A helical minibinder against a Bacillales N-acetyltransferase

An isoleucine flanked by two glutamates on one helix marked the binding site on the target, an N-acetyltransferase from Bacillales. The rest of the site lay largely in loops carrying leucines, serines and further acidic side chains. All structures and effects on binding described here came from computation, and none from experiment.

Target sequence: MYQYRQMNIEDYEQLIELWQQIEGLGLSEADSKESIAYYLQRNPGMSFVCVDNEKIVGTILSGHDGRRGFIYHMAVAPGYRGRKIANTLVSQCLSRLKQERIMKCHLMVLADNEAGQQFWSKLGWMKRDTILLYSSNT

Starting binder, 68 residues: SFEERLAARVKAMPLEEQRRVLKAYLRATEEAIDRGASPETARAYRRMNRRLMKLVHESAGGKDPLAQ

The binder met the target with its second and third helices and its C-terminal loop. Each round made replacements in the parent sequence, meaning the best design up to that point.

Round 1 changed the binder's Arg43 to Met, Arg46 to Thr, Lys63 to Val and Leu66 to Ser. On the target, Arg43 had formed a salt bridge with Asp112, Arg46 had lain against Leu110, Lys63 had grazed Glu13, and Leu66 had rested on Asp31 and Ser32. In the prediction, the set seemed to hurt binding badly. The variant could not be placed reliably, perhaps because it gave up charge pairing and nonpolar contact at once.

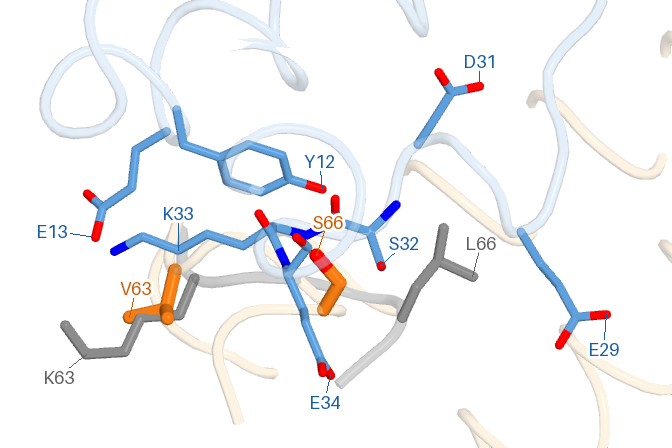
Leu66 to Ser and Lys63 to Val, overlaid on the parent's pose near target Glu13, Asp31 and Ser32, with old side chains gray, new ones orange and target residues blue. Throughout, dashed lines are the polar contacts of just the one model drawn; some don't hold up in repeat predictions, and the text doesn't count them.

Round 2 changed the binder's Glu17 to Arg, Glu58 to Ala, Asp64 to Ala and Leu66 to Phe. Neither glutamate had a lasting contact. In the loop, near Leu66, Asp64 had hydrogen-bonded to target Tyr12 and the backbone of target Lys33, and touched target Ser32. As modelled, the variant looked like a far worse binder than the parent sequence. Its position was uncertain. An alanine side chain cannot hydrogen-bond, a plausible cause, although the phenylalanine may also have fitted poorly.

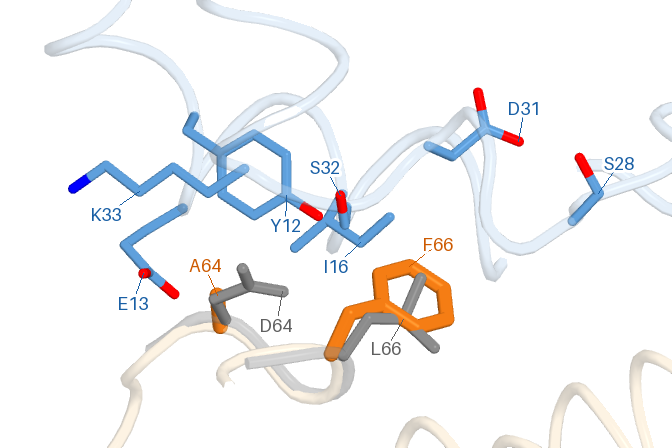
Asp64 to Ala and Leu66 to Phe, with target Tyr12, Asp31, Ser32 and Lys33.

Round 3 changed His57 to Phe in the binder's third helix. The histidine had lain against target Ile16 and Glu17, hydrogen-bonding to the latter. Much tighter binding was computed, and the variant became the parent sequence. Phe57 lost the hydrogen bond but kept both neighbors and also reached target Glu13. Its larger, nonpolar ring probably covered the isoleucine and the carbon stems of the glutamates better, showing how an acidic patch can still offer a greasy surface.

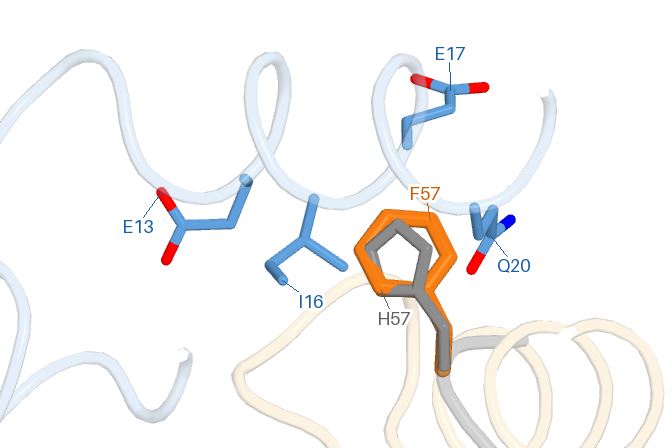
His57 to Phe, with target Glu13, Ile16, Glu17 and Gln20.

Round 4 changed the binder's Lys23 to His, Glu30 to Asn, Phe57 to Ile and Leu66 to Ala. Lys23 had touched target Glu29 and Glu30 had brushed target Ser28, while the other two held the contacts already described. Against the target, the variant was predicted to perform far worse than the parent sequence. No dependable complex emerged. Smaller side chains at 57 and 66 may have left too little surface buried.

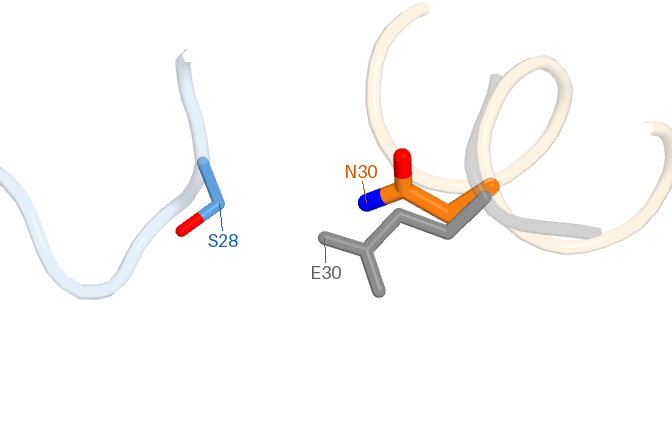
Glu30 to Asn, overlaid on the parent's pose beside target Ser28.

Round 5 changed the binder's Arg43 to Val, Arg46 to Pro, Phe57 to Met and Lys63 to Arg. In this parent both arginines paired with target Asp112, Phe57 covered target Ile16, and Lys63 leaned on target Glu13. Introduced together, these were a large setback for predicted binding. The binder found no clear placement. Both partners of Asp112 were gone and proline tends to disrupt helices, so the result said little about methionine itself.

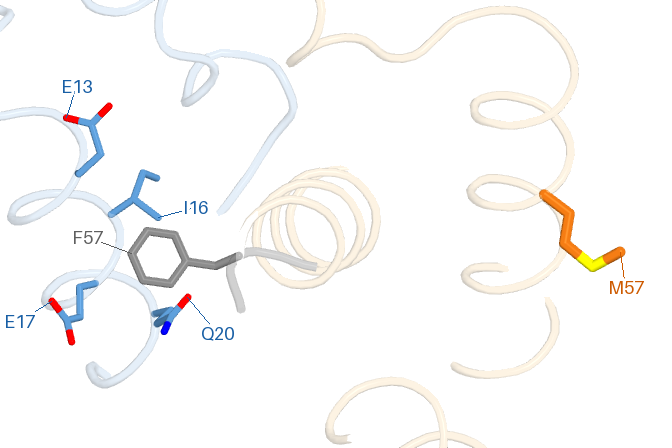
Phe57 to Met, overlaid on the parent's pose with target Glu13, Ile16 and Glu17.

Round 6 changed the binder's Glu30 to Arg, Gly62 to Asn, Lys63 to Arg and Pro65 to Ala. On the target, Glu30 had skimmed Ser28, Gly62 had skimmed Glu13, Lys63 had lain against Glu13, and Pro65 had sat on Ile16. The combination seemed very harmful to modelled binding. The arrangement of the complex was unresolved. Glycine permits unusual backbone angles and proline restricts them, so losing both might have reshaped the loop.

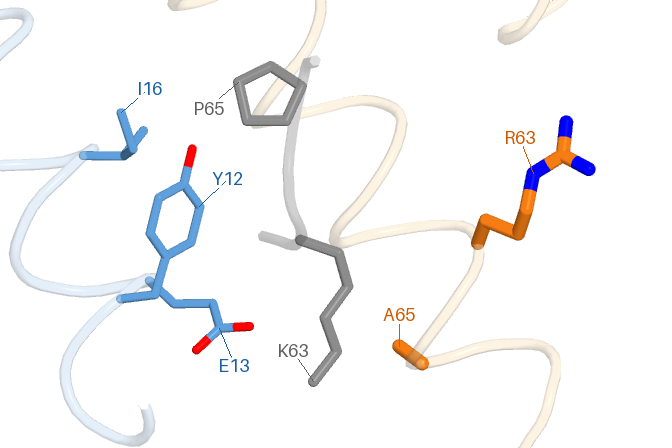
Pro65 to Ala and Lys63 to Arg, overlaid on the parent's pose with target Tyr12, Glu13 and Ile16.

Round 7 changed the binder's Arg35 to Ser, Asp64 to Ser, Pro65 to Val and Leu66 to Phe. Arg35 had no regular partner, whereas the three loop residues had spanned target Tyr12, Ile16 and Asp31 to Lys33. The variant looked like a much poorer binder than the parent sequence in the prediction. It had no trustworthy fit, probably because the loop's contacting stretch was replaced all at once.

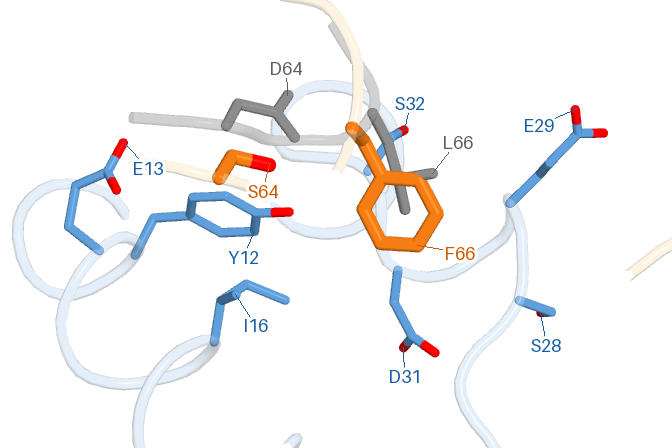
Leu66 to Phe and Asp64 to Ser, with target Tyr12, Ile16, Asp31 and Ser32.

Round 8 changed the binder's Lys54 to Arg, Phe57 to His, Asp64 to Gly and Gln68 to Leu. Lys54 had touched target Gln20, with a backbone hydrogen bond between them. Phe57 had covered target Ile16, Asp64 had bonded to target Tyr12 and Lys33, and Gln68 had been free of steady contact. Far weaker binding was computed. The binder's location was indefinite. Undoing round 3 probably contributed, and removing the aspartate may have added to the loss.

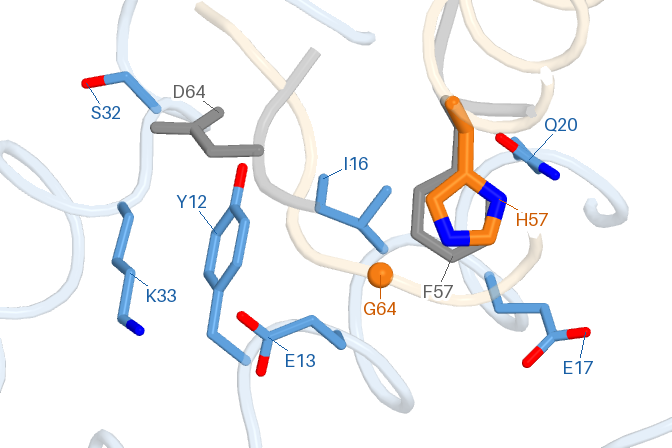
Asp64 to Gly and Phe57 to His, overlaid on the parent's pose with target Tyr12, Ile16, Glu17 and Lys33.

Round 9 changed Lys23 to Arg in the binder's second helix, where the lysine had lain against target Glu29. The variant was expected to perform on par with the parent sequence, which was retained. Arg23 kept that contact, and the binder's Leu26 now touched Glu29 too. Either long, positive side chain apparently suited this acidic neighbor.

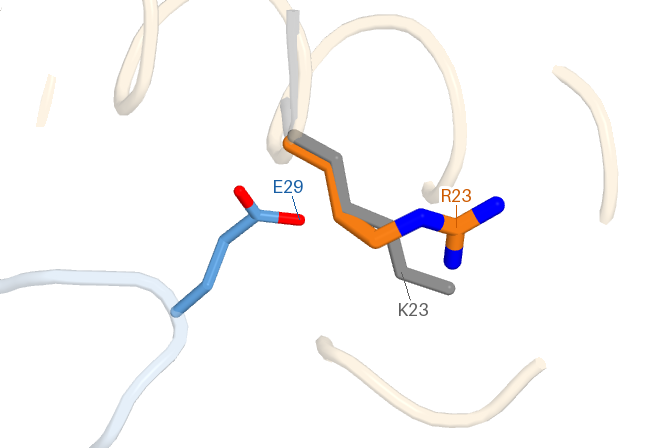
Lys23 to Arg, with target Glu29.

Round 10 changed the binder's Phe2 to Tyr, Arg9 to Ala, Asp34 to Glu and Asn49 to Ser. The first two, in the first helix, had no sustained target contact. Asp34 had only grazed target Asn137, and Asn49 target Leu27. Together they were an improvement for predicted binding, and all four were carried forward. Glu34 now brushed target Ser135, while the others made no steady contact. These contacts did not explain the gain, and no single replacement could be credited.

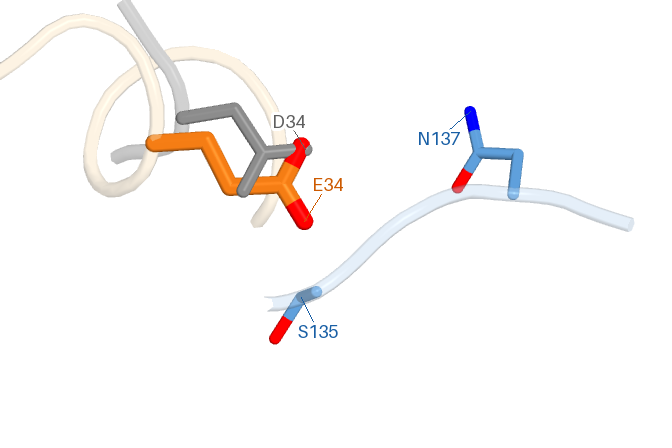
Asp34 to Glu, with target Ser135 and Asn137.

Round 11 changed Pro65 to Ile in the binder's loop, where the proline had rested on target Ile16. In the model, this seemed to hurt binding severely. The variant could not be positioned with any certainty. Isoleucine is amply nonpolar, so the missing property was probably proline's compact ring and its restraint on the backbone.

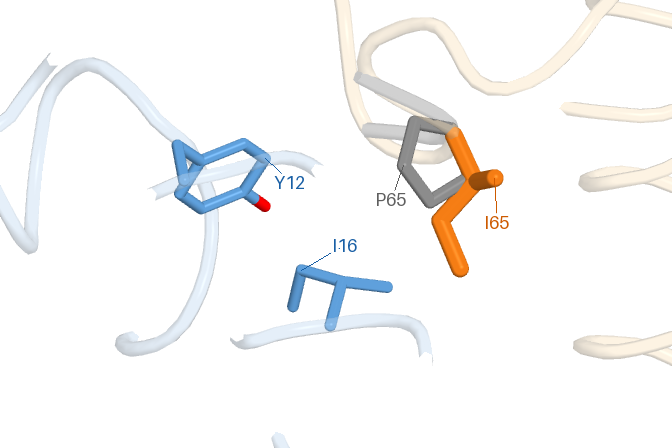
Pro65 to Ile, with target Tyr12 and Ile16.

Round 12 changed Met53 to Ile in the binder's third helix. The methionine had lain against target Gln20 and Leu27. By prediction, the variant looked like neither a better nor a worse binder than the parent sequence, and it was not adopted. Ile53 kept both contacts, though the binder's Leu26 lost touch with target Leu27. The spot appeared to accept either nonpolar shape.

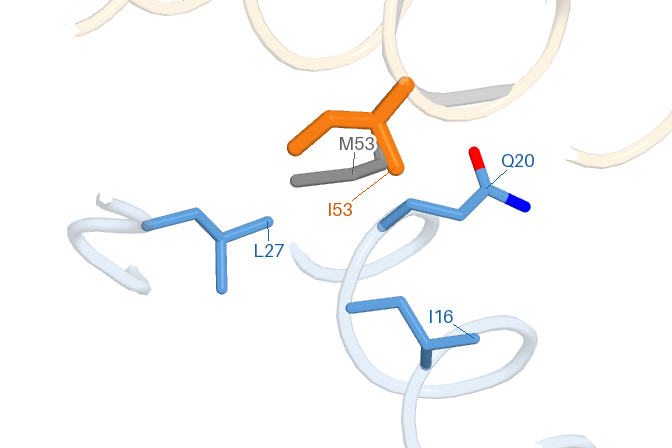
Met53 to Ile, with target Ile16, Gln20 and Leu27.

Round 13 changed the binder's Pro65 to Asn, again at the residue resting on target Ile16. Binding was computed to be much weaker. Asn65 left Ile16 and hydrogen-bonded to target Gln20. The binder's Met53 picked up Ile16, but its Phe57 lost target Glu13. The new bond did not compensate, and with isoleucine also faring poorly here, the result suggested that proline held the loop in a useful shape.

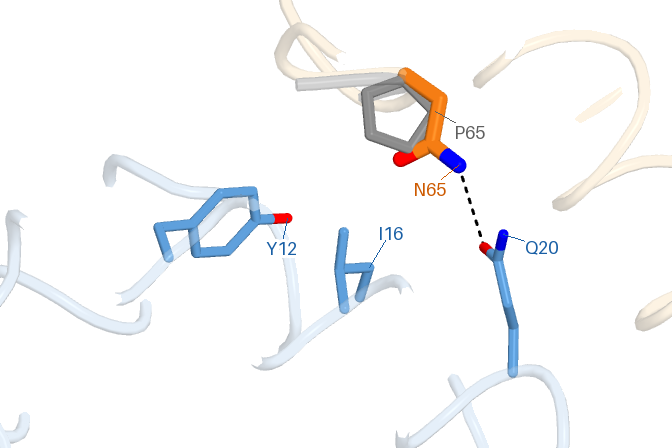
Pro65 to Asn, with target Tyr12, Ile16 and Gln20.

Round 14 changed the binder's Leu26 to Trp, Arg46 to Ala, Lys54 to Glu and Pro65 to Val. On the target, these had respectively met Leu27 and Ser28, Leu110 and Asp112, Gln20, and Ile16. The variant was predicted to perform far below the parent sequence. No convincing complex was obtained. Losing the proline might have sufficed, though the bulky tryptophan and the shift toward negative charge were also suspects.

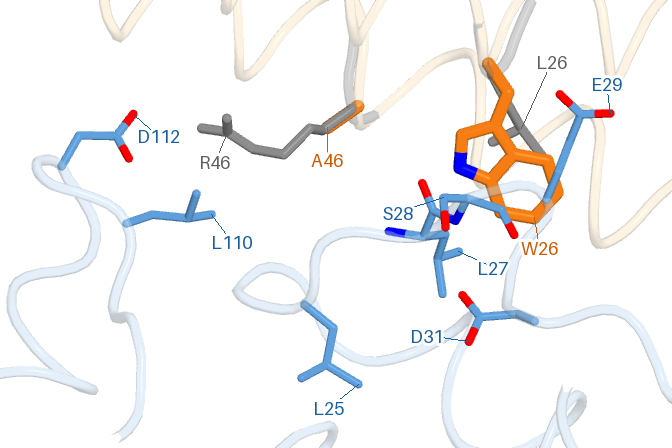
Leu26 to Trp and Arg46 to Ala, overlaid on the parent's pose with target Leu27, Ser28, Leu110 and Asp112.

Round 15 changed Arg46 to Tyr in the binder's third helix. The arginine had lain along target Leu110 and formed a salt bridge with target Asp112. Introduced into this binder, tyrosine was a setback for computed binding. It kept Leu110 and added target Gly26, and the binder's Arg50 gained target Ile22, but the salt bridge was lost. Charge pairing was probably worth more here than the added contact.

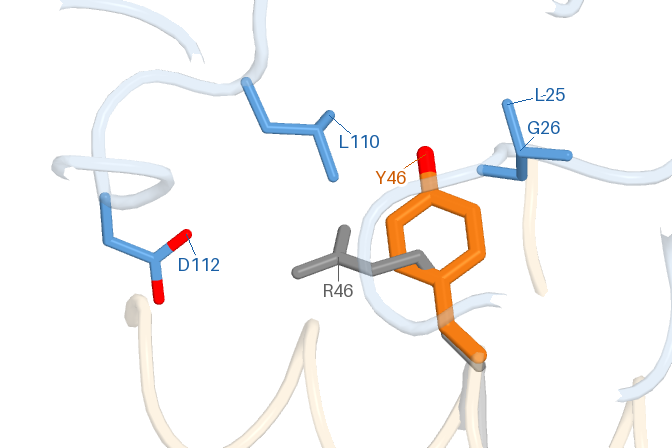
Arg46 to Tyr, with target Gly26, Leu110 and Asp112.

Round 16 changed the binder's Lys23 to Met, Arg50 to Met, Lys54 to His and Asp64 to Thr. Arg50 had touched target Gln20 and Glu23 and hydrogen-bonded to the Glu23 backbone. The others had met target Glu29, Gln20, and Tyr12 through Ser32 and Lys33, as before. The set seemed to damage predicted binding greatly. Its placement was doubtful, possibly because so much positive charge and hydrogen bonding was withdrawn from an acidic site.

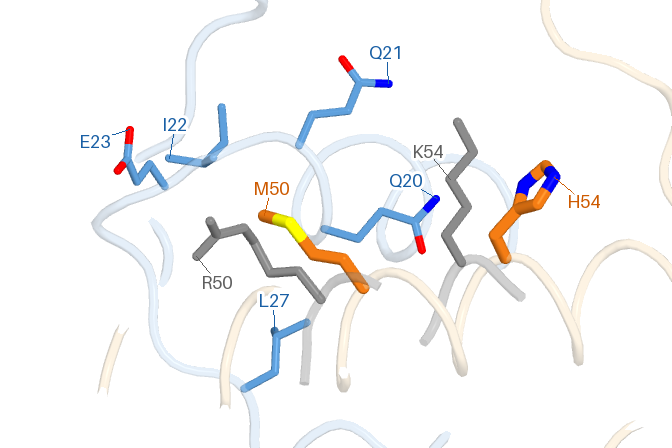
Arg50 to Met and Lys54 to His, with target Gln20, Glu23 and Leu27.

Round 17 changed the binder's Pro39 to Ile, Arg46 to Leu, Arg50 to Phe and Asp64 to Leu. Pro39 had just reached target Asp112, while the others had made polar links to target Asp112, Glu23, and Tyr12 and Lys33, respectively. As modelled, the variant looked like a far worse binder than the parent sequence. It settled into no reliable position, likely because nonpolar side chains could not supply those links.

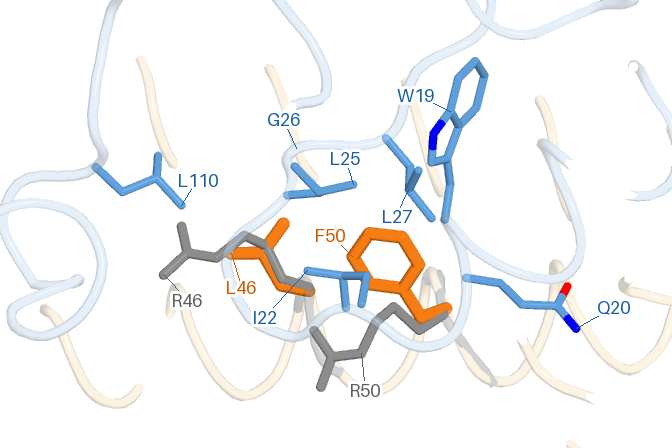
Arg50 to Phe and Arg46 to Leu, overlaid on the parent's pose with target Gln20, Ile22, Leu27 and Leu110.

The best design came from round 10 and carried His57 to Phe along with Phe2 to Tyr, Arg9 to Ala, Asp34 to Glu and Asn49 to Ser. It was predicted to bind far better than the starting binder, with a confidently modelled interface.

Its sequence: SYEERLAAAVKAMPLEEQRRVLKAYLRATEEAIERGASPETARAYRRMSRRLMKLVFESAGGKDPLAQ

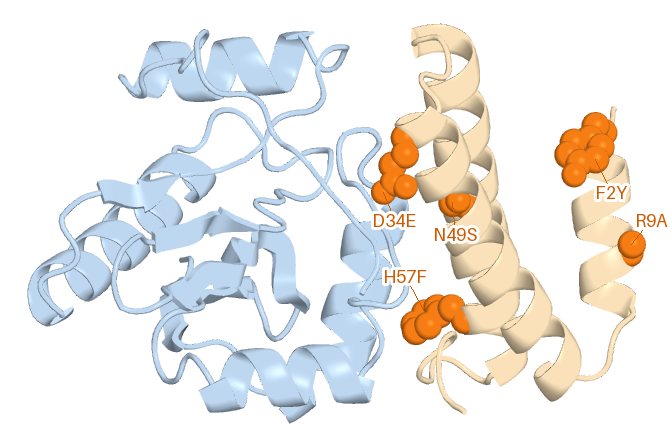
The whole final complex, with the target pale blue, the binder pale orange and side chains that differ from the start as orange spheres.

Overall, the predictions favored nonpolar cover for target Ile16 and Leu27, with positive side chains facing the acidic loops. Single replacements gave the clearest evidence: phenylalanine at binder position 57 across the target's Glu13, Ile16 and Glu17, proline at 65 on its Ile16, and arginine at 46 between its Leu110 and Asp112. Lysine or arginine served at 23, and methionine or isoleucine at 53.

The binder's Leu26, Arg27, Arg43, Arg50, Lys54, Asp64 and Leu66 completed the interface, but none was tested alone. Arg27, which paired with target Glu29, was never replaced, and every variant lacking Asp64 or Leu66 fared far worse in prediction. The predictions argued against replacing Pro65, trading the salt bridge at 46 for aromatic bulk, and changing several contacting residues at once.